The target was a glycosyl hydrolase family 36 C-terminal domain-containing protein from Bacillota.

Target sequence: MLYYCPQIWCSDDTDAHERTFIQYGTSFFYPVSAVGSHVSAVPNHQTGRSTSIETRGTVAMAGSFGYELDLNTLSEEEKREVAKQIRTYKEYQPLIHNGLYYRLSNPHKENMAVWEFVSQDRKEVLVQGVVFRAKPNTLRIRIRLAGLEEGMYEVLGTGETYTGKALMTGGILLPKVIGDDMSFEIHLKKK

Starting minibinder: SRYMSFKELLDYVEDLIENPGKESRKILKRIARGDKEFFKNYDLEDPDIQYFVRLAKDGLANQ

All structures and binding effects reported here, however plausible, were computed rather than measured.

## Mutant 1: Leu10 to Phe

Leu10, in the binder's first helix, lay against target Thr169 and Gly170. Swapping it for Phe sent predicted binding down. The ring kept only Gly170, while binder Leu55 and Asp58 lost their contacts with target Arg142 and Arg140, respectively. An aromatic group may have been too bulky for this spot.

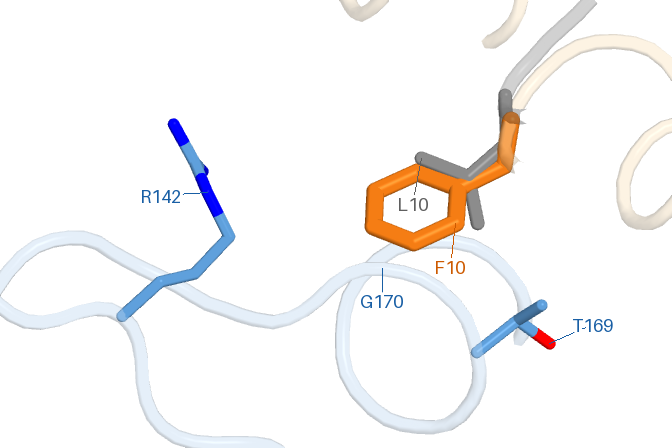
Leu10 to Phe beside target Arg142, Thr169 and Gly170, with the old side chain gray, the new one orange and target residues blue. These views use one predicted model apiece and draw its polar contacts as dashes; the text goes by what most predictions agree on, which may be fewer bonds.

## Mutant 2: Asn41 to Lys

Asn41, in the binder's third helix, had no stable partner on the target. Bearing Lys there, the binder was predicted to bind more strongly, and it became the incumbent. Lys41 made no lasting contact either, so the contacts did not explain the gain.

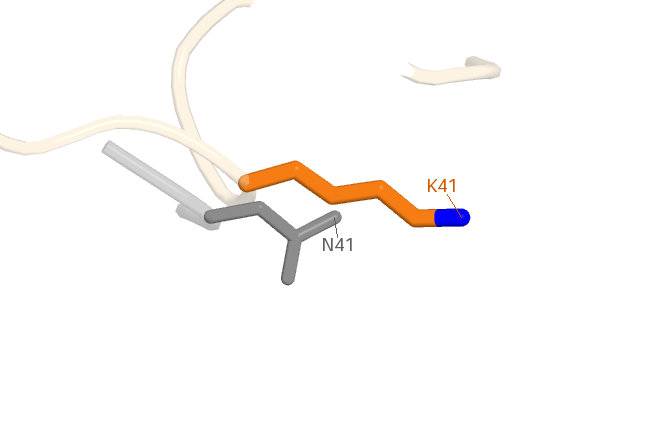
Asn41 to Lys, with no target residue near enough to draw.

## Mutant 3: Ile17 to Ala, Pro47 to Arg, Tyr51 to His

Binder Ile17 rested on target Leu139, and Pro47 on target Met152 and Thr163. Tyr51, in the binder's fourth helix, covered target Tyr162, Ala166 and Gly170 and hydrogen-bonded to the backbone of Gly170 and Gly171. The model suggested that the swaps left affinity far lower than before. No reliable bound structure emerged. Lost nonpolar packing was a likely cause, though no single swap could be blamed.

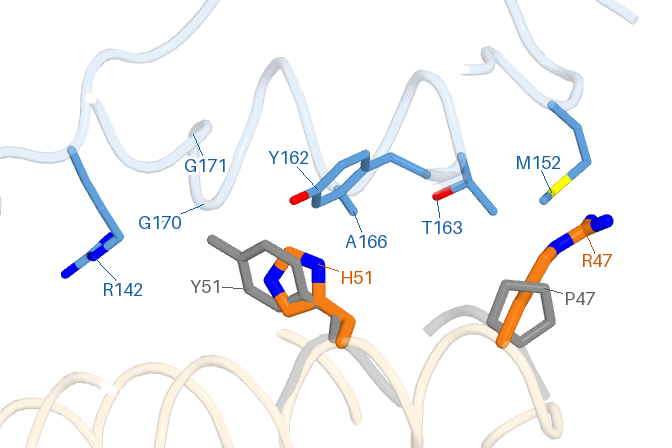
Tyr51 to His and Pro47 to Arg, overlaid on the earlier pose near target Met152, Tyr162 and Gly170.

## Mutant 4: Tyr3 to Glu, Asn62 to Ser

Binder Tyr3 had no persistent contact, while Asn62 leaned on target Leu139. The predicted outcome for engagement of the target was an improvement, and both swaps were kept. Glu3 found no steady partner, and Ser62 only grazed target Leu139 and Arg140, leaving the gain without an evident structural cause.

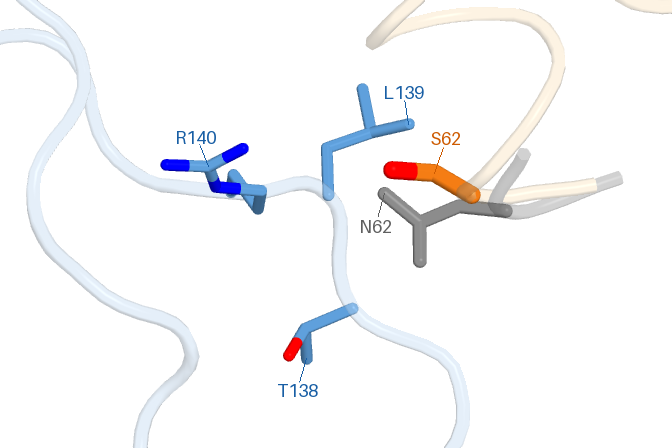
Asn62 to Ser near target Thr138, Leu139 and Arg140.

## Mutant 5: Glu14 to Gln, Asp48 to Ser

Binder Glu14 lay along target Arg142 in a salt bridge, and Asp48 paired with target Lys165 and hydrogen-bonded to Thr163. With these swaps, computed binding went down sharply. Gln14 held a hydrogen bond to Arg142, Ser48 scarcely reached Thr163, and binder Phe6, Leu10 and Leu55 each lost some packing. Removing two negative charges that faced basic residues probably drove the loss.

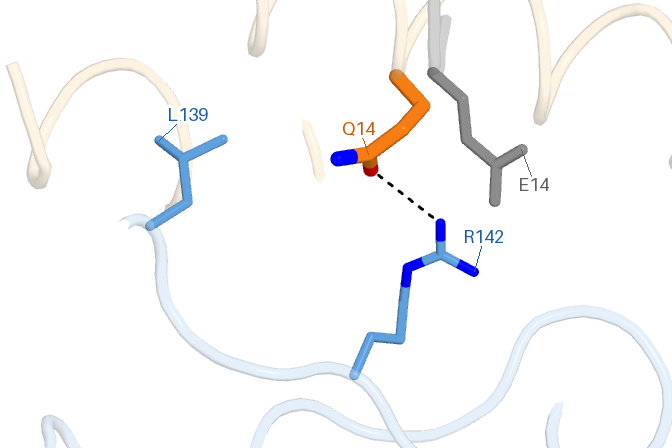
Glu14 to Gln near target Leu139 and Arg142.

## Mutant 6: Phe6 to Gln, Asp48 to Gln

Binder Phe6 sat on target Lys165, Ala166 and Thr169, and Asp48 engaged target Thr163 and Lys165. Bearing both glutamines, the binder was expected to bind far less strongly. It could not be placed on the target with confidence, perhaps because both a nonpolar ring and a complementary charge had been withdrawn from around Lys165.

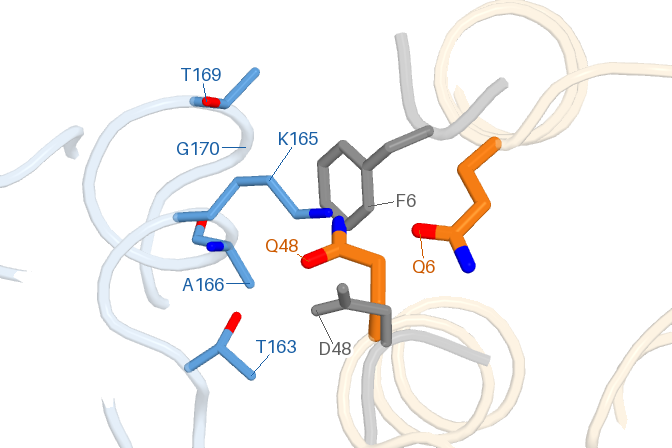
Phe6 to Gln and Asp48 to Gln, overlaid on the earlier pose near target Thr163, Lys165, Ala166 and Thr169.

## Mutant 7: Glu14 to Asp, Asp46 to Glu

Binder Glu14 was paired with target Arg142, whereas Asp46 had no regular contact. The model suggested that these swaps left affinity higher than before, and the mutant became the incumbent. Asp14 preserved the salt bridge, and Glu46 stayed unengaged. Binder Asp58 traded its salt bridge with target Arg140 for packing and a backbone hydrogen bond, while binder Arg54 gained a hydrogen bond to target Tyr162. The shorter acid may have let the helices settle better, but neither swap was tested alone.

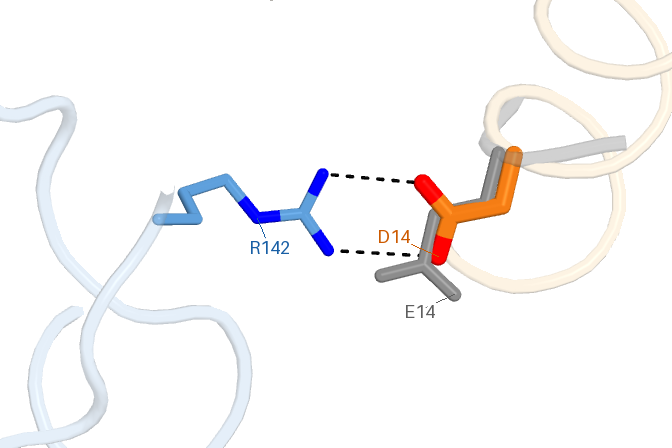
Glu14 to Asp beside target Arg142.

## Mutant 8: Leu10 to Trp, Ser62 to Leu

Binder Leu10 touched target Thr169 and Gly170, and Ser62 now rested on target Leu139. The computed outcome for target engagement was a loss. Trp10 contacted Gly170 and hydrogen-bonded to its backbone, and Leu62 retained Leu139. However, the binder lost the Asp14 salt bridge and the new hydrogen bonds of Arg54 and Asp58. As with Phe, a ring at position 10 seemed to disturb contacts elsewhere.

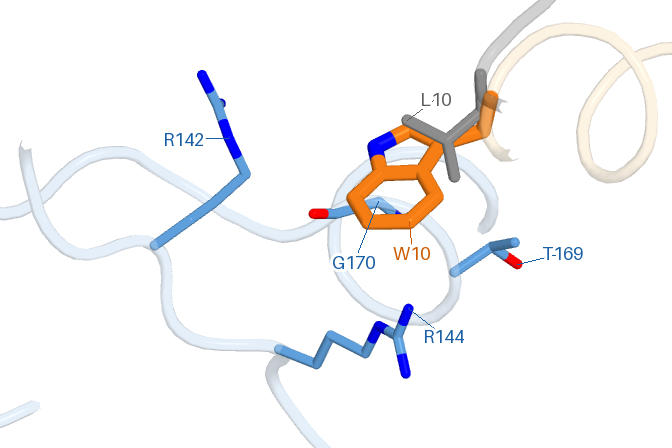
Leu10 to Trp near target Arg142, Arg144, Thr169 and Gly170.

## Mutant 9: Ser62 to Asn

Binder Ser62, lying against target Leu139, was returned to Asn. Predicted binding stayed about level, and the incumbent stood. Asn62 brushed target Leu139, Arg140 and Lys176. Binder Asp58 regained its salt bridge, while it and Arg54 each gave up a hydrogen bond. Position 62 appeared to accept either polar residue.

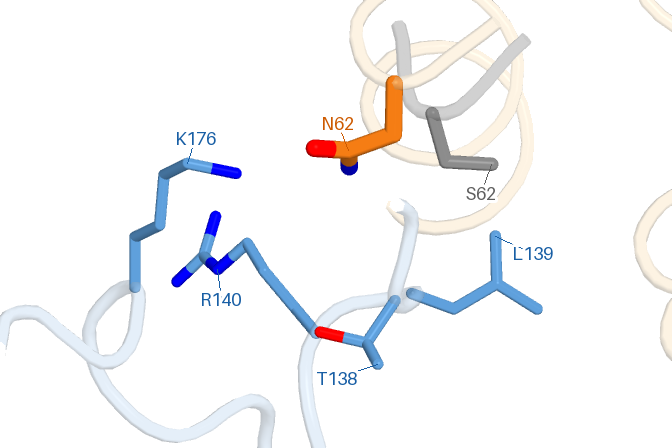
Ser62 to Asn near target Thr138, Leu139, Arg140 and Lys176.

## Mutant 10: Arg2 to Trp, Asp14 to Gln, Tyr51 to Ser

Binder Arg2 skimmed target Lys165, Asp14 paired with target Arg142, and Tyr51 spanned target Tyr162, Ala166, Gly170 and Gly171. Carrying all three swaps, the binder was predicted to bind much more weakly. No dependable complex was obtained. Ser could hardly match the reach of Tyr, and Gln lacked the charge of Asp, so either or both may have contributed.

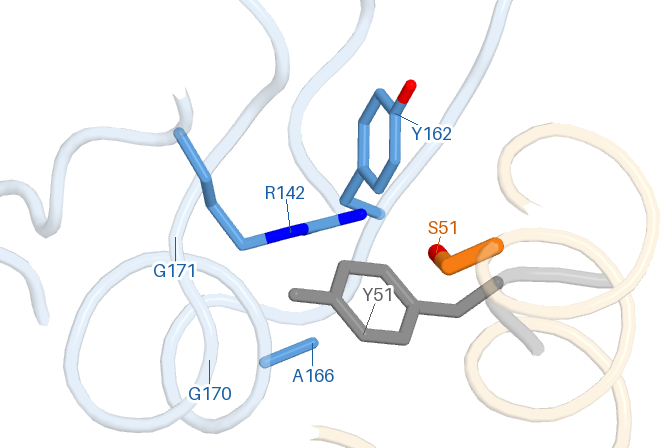
Tyr51 to Ser near target Tyr162, Ala166, Gly170 and Gly171.

## Mutant 11: Phe6 to Leu, Tyr51 to His, Ser62 to Asn

Binder Phe6 and Tyr51 both contacted the target helix bearing Ala166, and Ser62 touched target Leu139. The model put the mutant's affinity far below the incumbent's. Its binding position was uncertain. Since Ser62 to Asn alone had been tolerated, shrinking one or both aromatic residues was the likely cause.

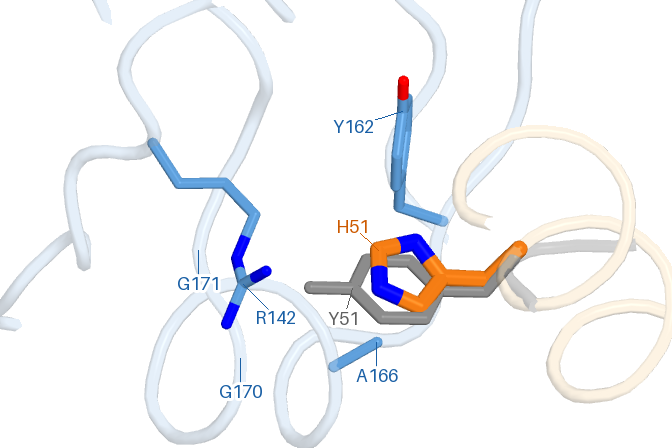
Tyr51 to His, overlaid on the earlier pose near target Tyr162, Ala166, Gly170 and Gly171.

## Mutant 12: Glu3 to Tyr, Arg54 to Ser

Binder Glu3 lightly touched target Lys165. Binder Arg54 lay on target Tyr162, hydrogen-bonding to it and to the Thr161 backbone. The predicted outcome for engagement was essentially no change, and neither swap was kept. Ser54 lost hold of the target, while Tyr3 settled against target Lys165 and Thr169. Either Arg54 contributed little or the new packing offset its removal.

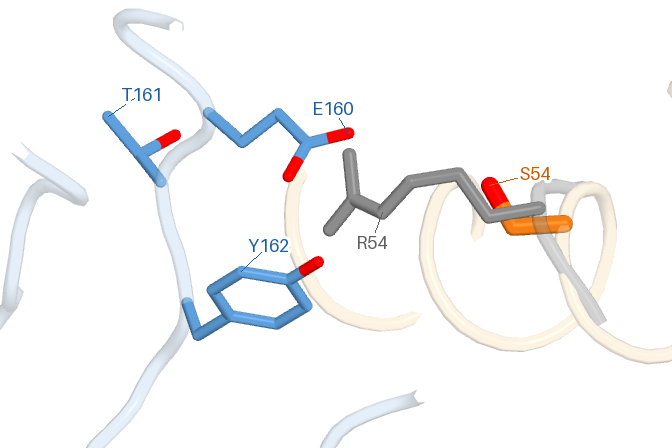
Arg54 to Ser near target Glu160, Thr161 and Tyr162.

## Mutant 13: Phe6 to Gln, Tyr51 to Asn

Binder Phe6 covered target Lys165, Ala166 and Thr169, and Tyr51 reached from target Tyr162 to the backbone of Gly170 and Gly171. With both replaced, modelled binding fell steeply. No convincing bound arrangement remained. Smaller polar amides presumably could not fill the surface the rings had covered.

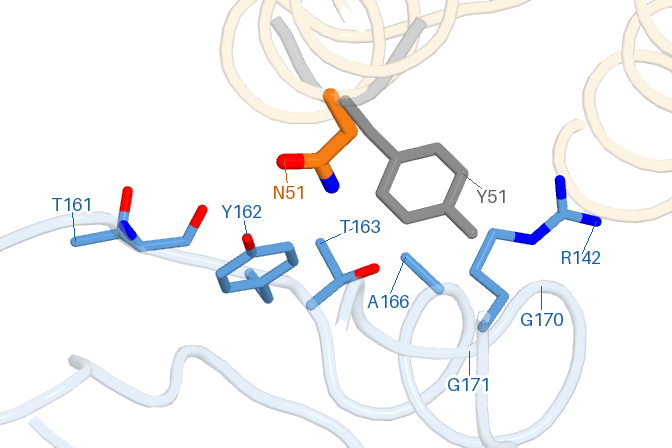
Tyr51 to Asn, overlaid on the earlier pose near target Tyr162, Ala166, Gly170 and Gly171.

## Mutant 14: Leu10 to Ile, Glu45 to Ser, Gly59 to Ile

Binder Leu10 contacted target Thr169 and Gly170. The binder's loop residue Glu45 had no stable partner, and its Gly59 just reached target Leu139. Bearing these swaps, the binder was predicted to bind more strongly and became the incumbent. Ile10 touched only Gly170, Ser45 remained free, and Ile59 merely grazed Leu139.

Elsewhere, binder Phe6 extended to Gly170, and Asp14 added a salt bridge to target Arg144. Binder Asp58 exchanged its hydrogen bond to target Arg140 for a salt bridge, and Arg54 lost its bond to target Tyr162. Compact, branched Ile10 may have seated the first helix better, although its effect was not isolated.

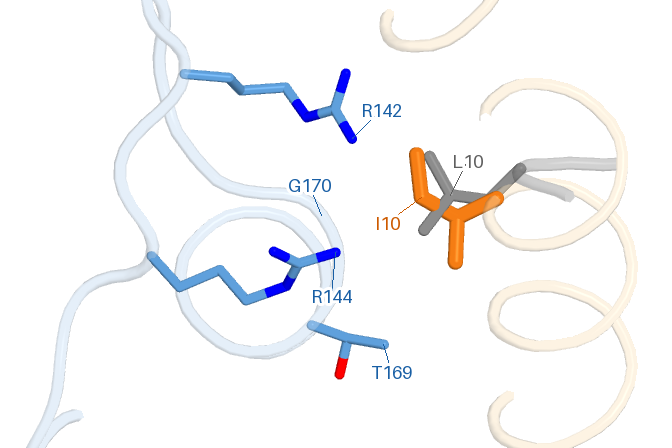
Leu10 to Ile near target Arg142, Arg144, Thr169 and Gly170.

## Mutant 15: Tyr51 to Glu, Arg54 to Thr

Binder Tyr51 occupied the patch formed by target Tyr162, Ala166, Gly170 and Gly171, and Arg54 hydrogen-bonded to the backbone of target Thr161. The model suggested that the pair left affinity far lower than before. It yielded no trustworthy complex. Given the earlier tolerance of Ser54, albeit alongside another swap, replacing the Tyr51 ring with a charge was the likelier cause.

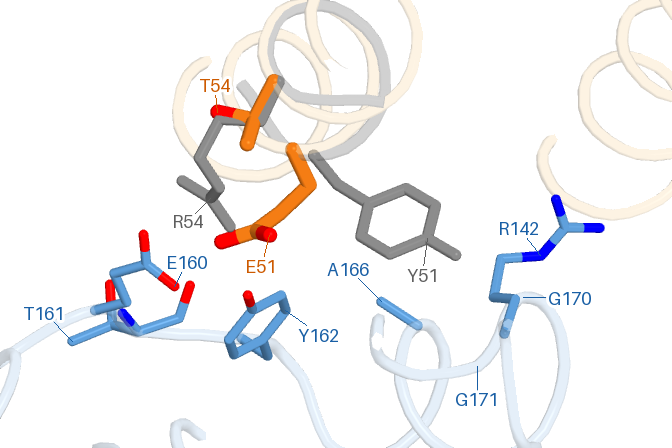
Tyr51 to Glu and Arg54 to Thr, overlaid on the earlier pose near target Thr161, Tyr162 and Gly170.

## Mutant 16: Leu55 to Met, Asp58 to Tyr

Binder Leu55 rested on target Arg142, while Asp58 formed a salt bridge with target Arg140 and touched Leu173. The computed outcome for engagement was no appreciable change, so the incumbent stayed. Met55 kept the Arg142 contact. Tyr58 lay across target Leu139, Arg140 and Leu173 and hydrogen-bonded to the Arg140 backbone. Its broader packing may have compensated for the lost salt bridge.

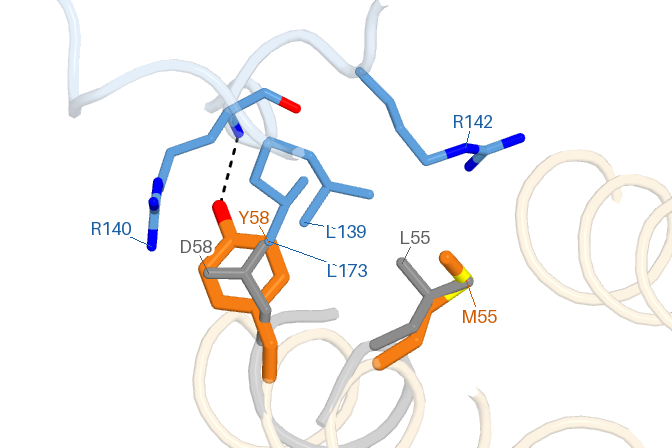
Asp58 to Tyr and Leu55 to Met near target Leu139, Arg140, Arg142 and Leu173.

## The resulting design

Mutant 14 was the best overall, with predicted binding far better than that of the starting design. It carried Tyr3 to Glu, Leu10 to Ile, Glu14 to Asp, Asn41 to Lys, Glu45 to Ser, Asp46 to Glu, Gly59 to Ile and Asn62 to Ser.

Final sequence: SREMSFKELIDYVDDLIENPGKESRKILKRIARGDKEFFKKYDLSEPDIQYFVRLAKDILASQ

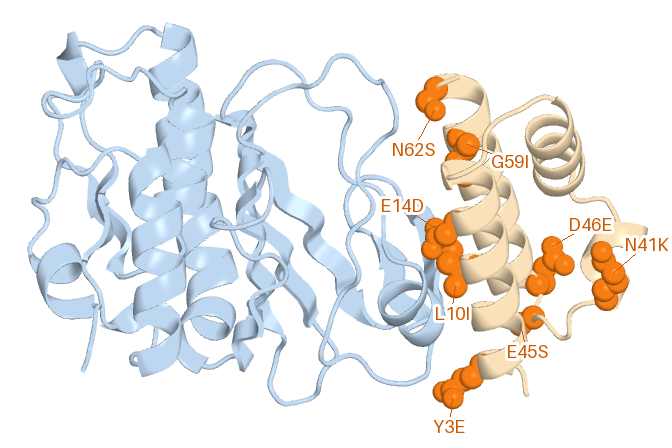
The final complex, with the target pale blue, the binder pale orange and side chains that differ from the start as orange spheres.

## What the target wanted from a binder

The predictions favored an aromatic core on the binder's first and fourth helices: Phe6 against the target helix around Ala166, and Tyr51 against target Tyr162, with hydrogen bonds to the Gly170 and Gly171 backbone. Around that core they favored acids facing basic residues, with binder Asp14 at target Arg142 and Arg144, and binder Asp48 at target Lys165. Binder position 10 suited an aliphatic Ile or Leu, while positions 54, 55, 58 and 62 tolerated some variation.

The predictions disfavored rings at position 10 and neutralizing the acids at 14 and 48 together. Every mutant that replaced Phe6 or Tyr51 fared far worse, although each carried several swaps, so the separate contributions of these residues remained an inference.